# Editing an antibody Fv against ribonuclease VapC

The target was ribonuclease VapC from Actinomycetota: MTTAAQTRPVLVDTNVASYMLVRSGEQRALWSEHLLGRVLVIAVQTRVELLALPLTNNWGERKANRLVETLEGLPVVPVDVEVQQRYVALSAWGRRTGHAIGQPAQVADRWIAATALAHDLELATQDGHFDGIPDLKRLPAV

Starting Fv (chains H: and L:, each numbered sequentially; target residues carry no prefix): VH: EVKLEESGGGLVQPGGSMKLSCAASGFPFSSFLMDWVRQSPEKGLEWVAEIKFKSNNYATNYAESVKGRFTISRDDSRSVVYLQMNNLKPEDTGIYYCTGMRFAYWGQGTTLTVSS VL: DIVLTQSPASLAVSLGQRATISCRASESLEYDGENYLNWFQQKAGQPPKFLIYAASQLFSGVPARFSGSGSGTDFSLIIHPVEEDDTAVYFCQQALTPPLTFGGGTKLEIK

Structure prediction before any mutation:
């Protein structure tokens, strides 16, 4: 058995997931090395955003089907009661403190942060919007 | 620990201009909106202005009494917020506080006196 | 603008007793099950310090002898037991709708 810290999944946000699953090049290589040996999971929000890529970018059927097959193998953290409670609390906290995560336009990031908080997961992201959120564990950036 | 330090206050004639600065540290400055609040014996505590963050295009809001005369701005690389005050009036006299995390933390204040 | 009216304007309380400060809002401060009313303490020569948010929630580091209650338009700050260090002016503040507004303050003295 690996140690509990090394076996605990890392929640990847939509951008990191895109680098590793859809895109190629330097960013893919950097994130693949950075996350080596970790089990990766995504939020429901990230799954939906990735599934939308073929439609928004007019992908051919073959490329779209490859993405769907890849996503079938990637565990998704469900939106359970705990995630919903953390989302509501995070929305209220962000509004109260004036943190960017509380803005109406940040719904997607708020769901991702709520997922990480509800399940005590480290979040892999390049987005500074997650800085300063209490109890949110961030994987060091590349 | 969160630290906020205002500077730039002083004595100015009516119609004059002044720019206040607030140096911030100890929190993720760029992720939080910032406010200016002023205090005078006559009007008590008055919210003056707010400025949001990069993802919101640094949107601003002002109290009606200062709109068109005051401009709030920020420099995230230096963790500083500014208040440019033009066409100053005697009723603008007071202590100006920089606040962070929506009034959770306050600086010591800098005094502006507008007197002929 | 939402007007906040505090009462009394001042009070003197014996050491160890209970102080109660009232704040009334011109409109309800309740939204989606939460009350957007804060309390601040300001000692002479110092900036305000945050005490209570959401009507009743203590800010980090605030002693448990401070408490807040109320909903809608009527709110109270309660200090029990009162200590010498509590001599200050206390302000309520609404966080629901800009312009964000403050109450006129209540001066507490220990007699």

All structures and outcomes below reflect how a structure prediction model saw the interface, and none was measured in a laboratory.

## Trial 1: H:F32S and L:Y36Q

The starting design served as the first reference. H:F32S removed a CDR-H1 ring that lay against W93, T97 and H99, and L:Y36Q replaced a CDR-L1 tyrosine that touched and hydrogen-bonded to R95. Computed binding went down sharply, and both edits were discarded. The variant could not be placed reliably on the target. Lost aromatic packing was a plausible cause, at either position or both.

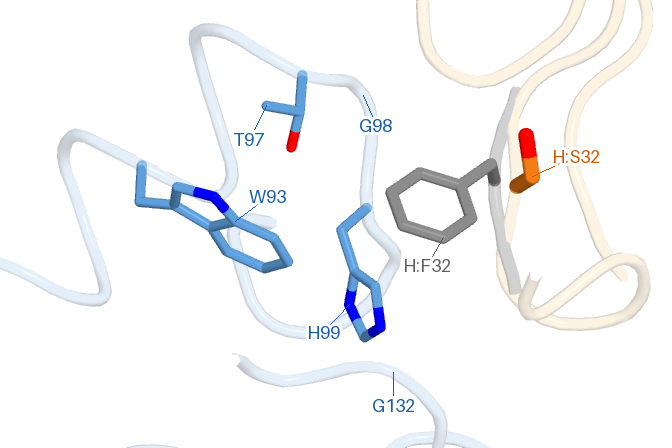
H:F32S near W93, T97 and H99, with the old side chain in gray, the new one in orange and target residues in blue. The close-ups each come from a single predicted structure, whose polar contacts are dashed; a bond that most other predictions lack is treated as absent in the text.

## Trial 2: H:S31N and L:L96V

H:S31N changed a CDR-H1 serine that touched H99, shared a backbone hydrogen bond with A100 and bonded to the G128 backbone. L:L96V shortened a CDR-L3 leucine that grazed R95. The variant outperformed the reference in silico and replaced it.

H:N31 kept the serine's contacts, added packing against H129 and bonded to the D131 backbone, probably because its amide reached farther. The backbone of L:V96 bonded to R95, and L:Y31 settled against the same arginine, while H:S55 lost contact with H129. Either edit could have supplied the gain.

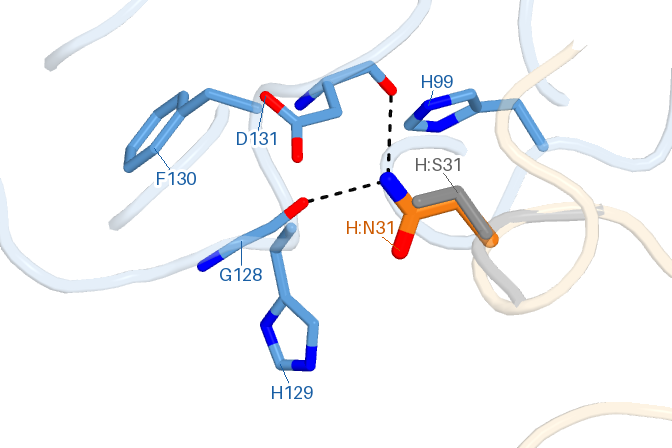
H:S31N beside H99, G128, H129 and D131.

## Trial 3: H:F32N and L:Y36M

H:F32N put an amide in place of the ring contacting W93, T97 and H99, and L:Y36M replaced the tyrosine resting on R95. This pair underperformed in silico by a wide margin and was dropped. No dependable binding pose emerged. As in trial 1, a small polar residue may have been a poor substitute for H:F32, but the light chain had again lost a ring too.

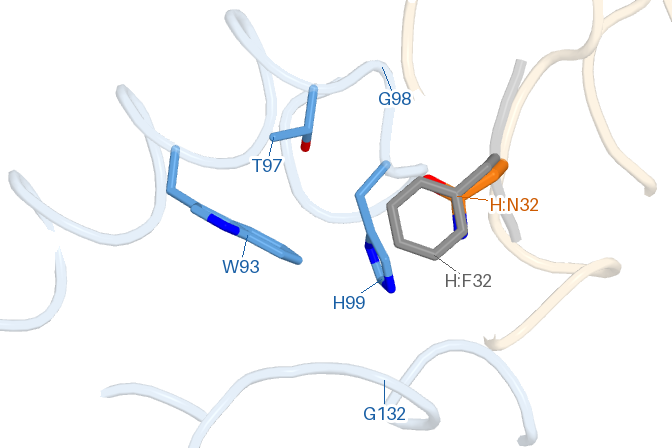
H:F32N with W93, T97 and H99.

## Trial 4: H:N31R and H:F32T

H:N31R replaced the asparagine bonded to the G128 and D131 backbones, and H:F32T replaced the ring against W93, T97 and H99. Computed binding fell steeply, so the reference stood. The variant's position on the target was uncertain. Arginine may have been too long for the site, although the loss of H:F32, shared with trials 1 and 3, could also explain the result.

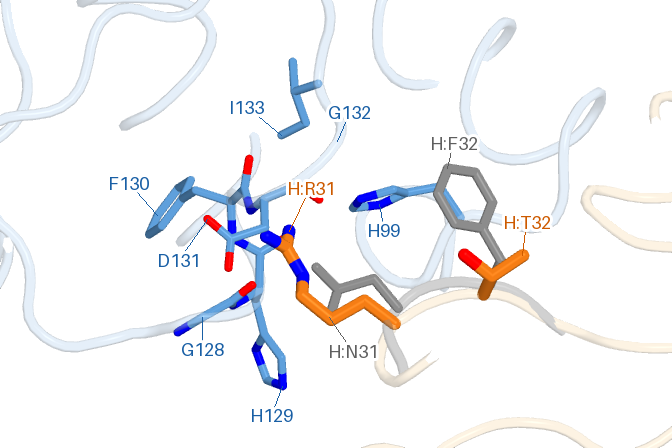
H:N31R and H:F32T, overlaid on the earlier design's pose, near H99, G128, H129 and D131.

## Trial 5: H:F53N and L:Y31E

H:F53N removed a CDR-H2 ring that covered H99, A100 and Q103, and L:Y31E replaced the CDR-L1 tyrosine lying against R95. The variant underperformed in silico and was not kept.

H:N53 retained only the A100 contact. L:E31 formed a salt bridge with R95, H:S55 bonded to Q106, and H:N56 met Q103. These additions apparently did not make up for the packing of the lost rings.

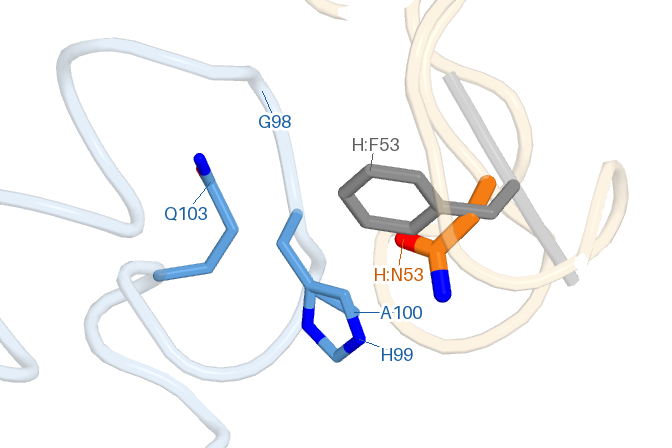
H:F53N facing H99, A100 and Q103.

## Trial 6: H:L33N and H:F53Y

H:L33N altered a CDR-H1 leucine that sat against G98 and shared a backbone hydrogen bond with it. H:F53Y added a hydroxyl to the ring over H99, A100 and Q103. A large drop in computed binding left the reference in place. With no trustworthy pose, the cause was unclear. Both edits brought polar groups to packing positions, where burial without a partner may have been costly.

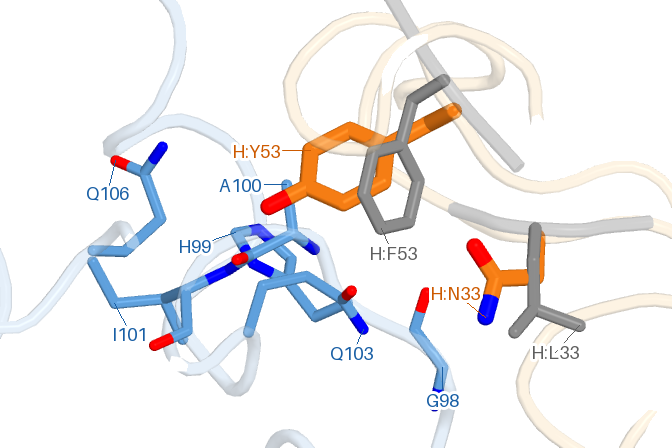
H:F53Y and H:L33N, superimposed on the earlier design's pose, with G98, H99, A100 and Q103.

## Trial 7: H:L33V and H:F53I

H:L33V shortened the leucine on G98, and H:F53I exchanged the ring on H99, A100 and Q103 for a branched aliphatic chain. In silico, the pair underperformed badly and was rejected.

H:V33 preserved the G98 contacts, whereas H:I53 reached A100 and Q103 but not H99. Elsewhere, H:N56 bonded to Q103 and H:R102 touched G98. The missing histidine contact suggested that H:53 needed a ring's reach as well as hydrophobicity, though valine may also have contributed.

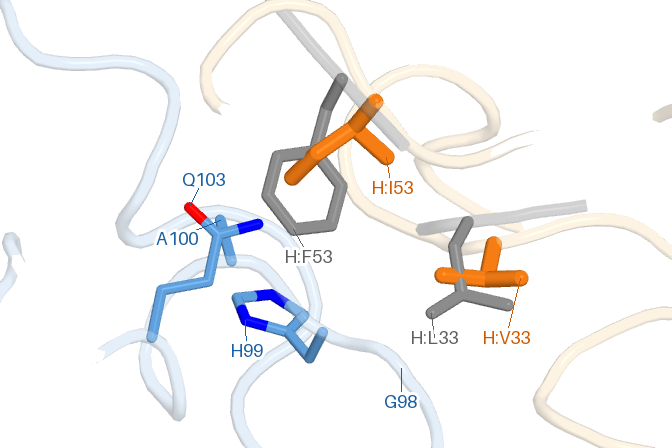
H:F53I and H:L33V beside G98, H99, A100 and Q103.

## Trial 8: H:N31L and L:Y53F

H:N31L swapped the amide bonded to the G128 and D131 backbones for a similarly sized hydrocarbon. L:Y53F took the hydroxyl off a framework tyrosine that leaned on R96. Computed binding went far down, and neither edit was retained.

L:F53 still contacted R96. H:L31 touched H99, H129 and D131 and kept the backbone bond to A100, but the bonds to G128 and D131 were gone. Their loss was the likelier cause, since a leucine side chain cannot form hydrogen bonds.

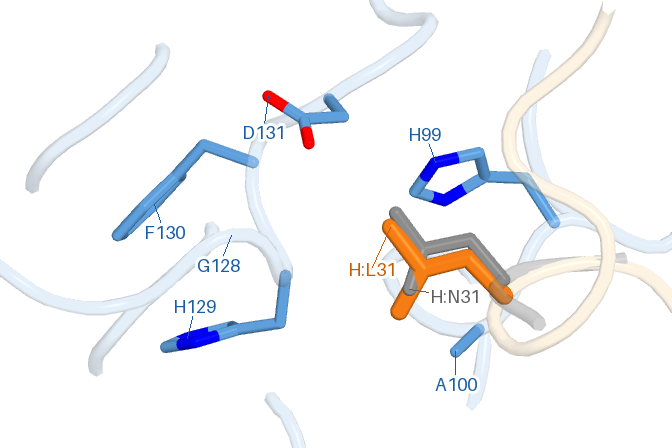
H:N31L among H99, A100, G128, H129 and D131.

## Trial 9: H:N31D and H:N56L

H:N31D made an acid of the amide bonded to G128 and D131, and H:N56L replaced a CDR-H2 asparagine in marginal contact with Q103. The variant greatly underperformed in silico and was set aside. Its pose was too uncertain for contacts to be read. Aspartate lacks the amide's hydrogen-bond donor and may have been repelled by D131, but a cost from H:N56L could not be excluded.

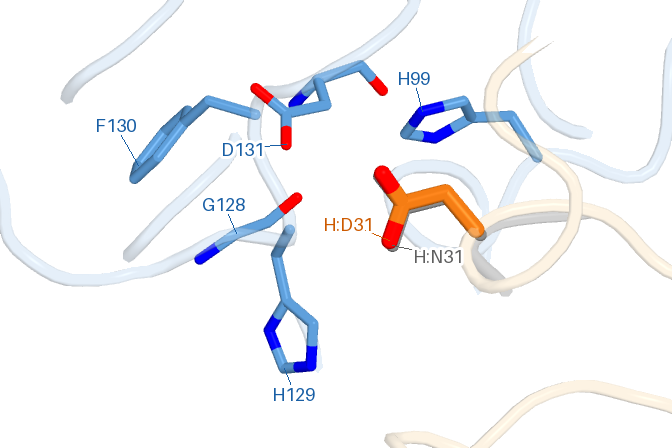
H:N31D, placed on the earlier design's pose, near H99, G128 and D131.

## Trial 10: H:P28A and H:N56A

H:P28A replaced a CDR-H1 proline lying against D131 and G132, and H:N56A trimmed the asparagine that brushed Q103. Computed binding went up, and the variant became the reference.

H:A28 contacted only D131, and H:A56 remained at the edge of Q103, so the contacts did not explain the gain. Removing proline may have let the loop adjust, but the edits were not tested separately.

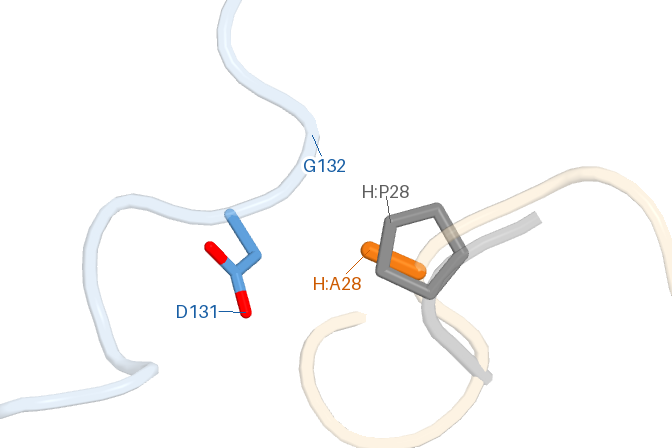
H:P28A next to D131 and G132.

## Trial 11: H:S55G and H:R102L

H:S55G removed a CDR-H2 side chain that skimmed A100 and Q106. H:R102L replaced a CDR-H3 arginine that lay along R96 and T97 and shared a backbone hydrogen bond with T97. The result was a steep fall in computed binding, and the reference was kept.

H:G55 made no lasting contact. H:L102 still touched R96 and T97 but lacked the backbone bond. Because leucine has the same backbone groups as arginine, the loop had probably shifted. Added flexibility from glycine may also have mattered.

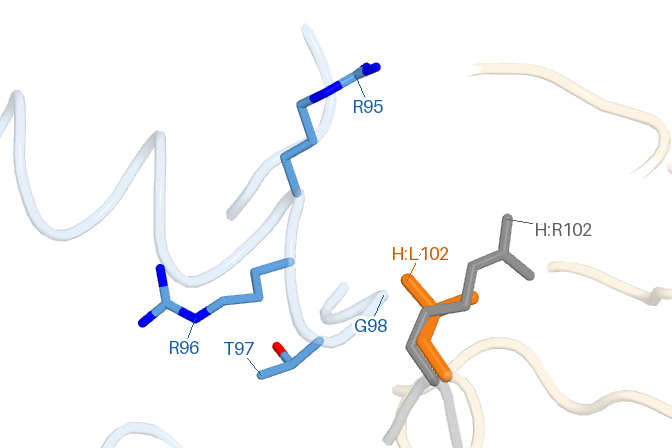
H:R102L alongside R96, T97 and G98.

## Trial 12: H:A104Q and L:Y36W

H:A104Q lengthened a CDR-H3 residue that had no consistent target contact, and L:Y36W enlarged the ring that touched and hydrogen-bonded to R95. The pair outperformed the reference in silico, and both edits were carried forward.

L:W36 gave up the hydrogen bond but spread across A92, R95 and R96, and L:E34 gained a salt bridge with R96. H:Q104 only grazed R96 and T97. Broader coverage of the target helix by the indole was a plausible reason, although its effect was not isolated.

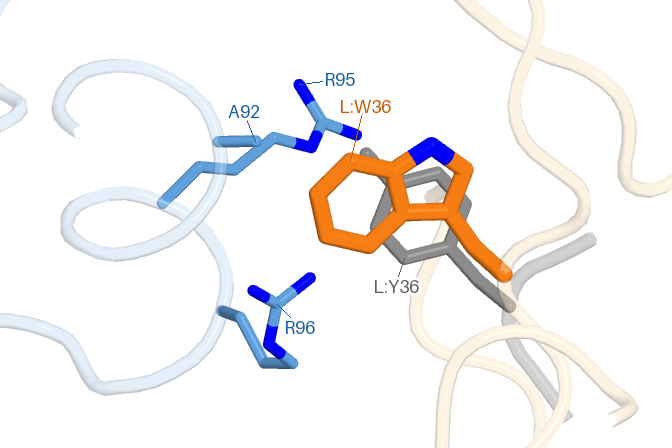
L:Y36W against A92, R95 and R96.

## Trial 13: H:N31D and H:Q104N

H:N31D again replaced the amide bonded to G128 and D131, now with H:Q104N, which shortened the glutamine at the fringe of R96 and T97. Computed binding went down, and the edits were discarded.

H:D31 kept H99 and the A100 backbone bond, but lost the H129 contact and the bonds to G128 and D131. Its negative charge sat close to that of D131, supporting the repulsion proposed in trial 9. H:N104 made only slight contact with T97.

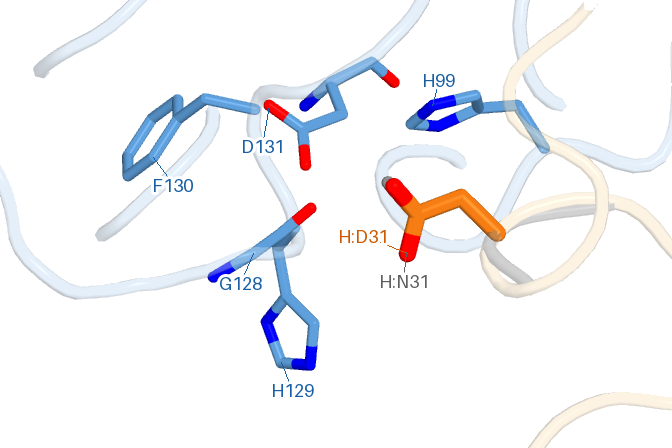
H:N31D with H99, G128, H129 and D131.

## Trial 14: H:M101L and L:V96E

H:M101L changed a CDR-H3 methionine resting on T97, and L:V96E replaced the valine whose backbone bonded to R95. Computed binding was essentially unchanged, so the reference stayed. H:L101 still met T97, and L:E96 kept the backbone bond without forming a salt bridge. Both edits were probably tolerated because these contacts did not depend on the exact side chain.

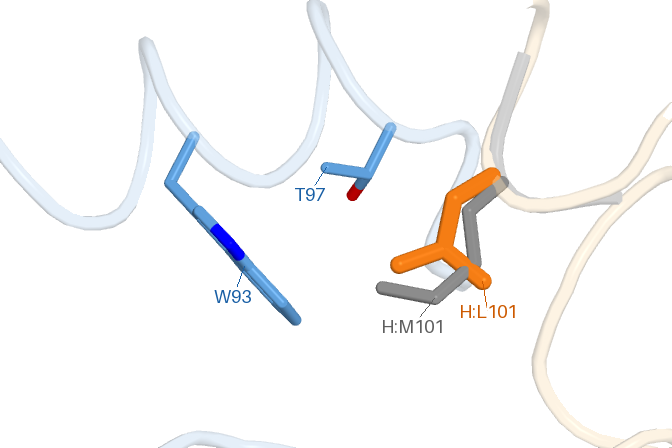
H:M101L near W93 and T97.

## Trial 15: H:F53I and L:A95W

H:F53I replaced the ring over H99, A100 and Q103, and L:A95W enlarged a CDR-L3 alanine that just reached R95. The variant underperformed heavily in silico and was not adopted.

H:I53 missed H99, as in trial 7. L:W95 pressed against R95 and R96, H:N31 gained packing with A100, and H:R102 with G98. However, the backbone bonds from H:R102 to T97 and from L:V96 to R95 disappeared. The bulky indole may have displaced these loops, compounding the loss at H99.

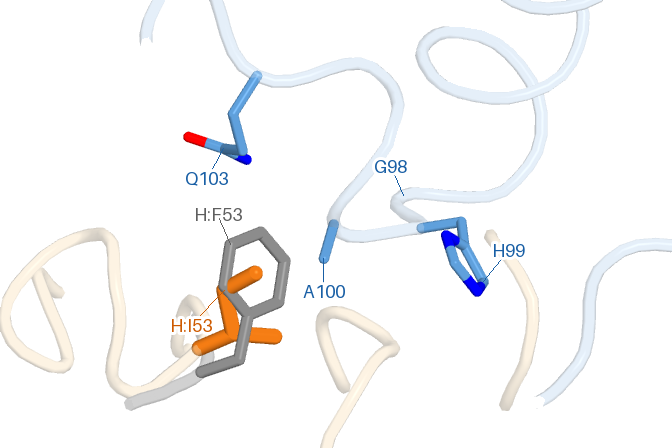
H:F53I beside H99, A100 and Q103.

## Final design

The best design was the variant from trial 12, which far outperformed the start in silico and had a confidently predicted interface. It carried H:P28A, H:S31N, H:N56A, H:A104Q, L:Y36W and L:L96V.

Final sequences: VH: EVKLEESGGGLVQPGGSMKLSCAASGFAFSNFLMDWVRQSPEKGLEWVAEIKFKSANYATNYAESVKGRFTISRDDSRSVVYLQMNNLKPEDTGIYYCTGMRFQYWGQGTTLTVSS VL: DIVLTQSPASLAVSLGQRATISCRASESLEYDGENWLNWFQQKAGQPPKFLIYAASQLFSGVPARFSGSGSGTDFSLIIHPVEEDDTAVYFCQQAVTPPLTFGGGTKLEIK

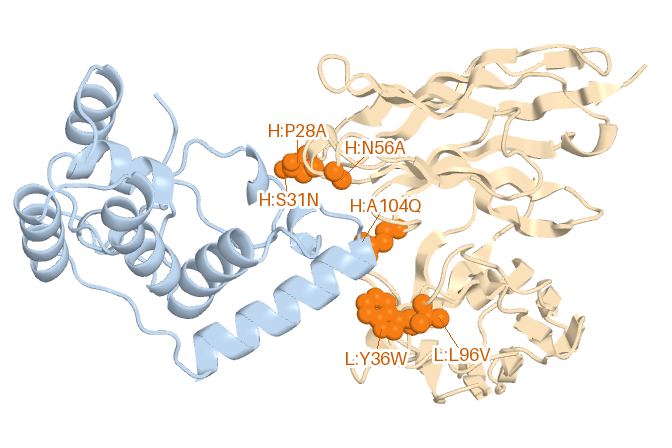
The final complex, with the target in pale blue, the binder in pale orange and side chains that differ from the start as orange spheres.

## What the predictions favored

Every trial paired two edits, so the preferences at single positions remained inferences. Around H99, the predictions favored phenylalanine at H:32, which also met W93 and T97, and at H:53, which also covered A100 and Q103. At H:31 they favored a compact, neutral hydrogen-bond donor, with asparagine reaching the G128 and D131 backbones. H:L33 and H:R102 held G98 and T97 through backbone bonds and packing.

On the helix bearing R95 and R96, the favored arrangement was an aromatic surface of L:Y31, L:W36 and L:Y53, with the acidic L:E34 paired to R96. Alanine suited H:28 and H:56, and H:101 and L:96 tolerated the substitutions tried.

The predictions argued against small polar residues at H:32, against replacing H:L33, H:F53 or H:R102, and against charged or purely hydrophobic side chains at H:31. Added bulk at L:95 was also suspect, because its extra packing came with the loss of backbone hydrogen bonds to R95 and T97.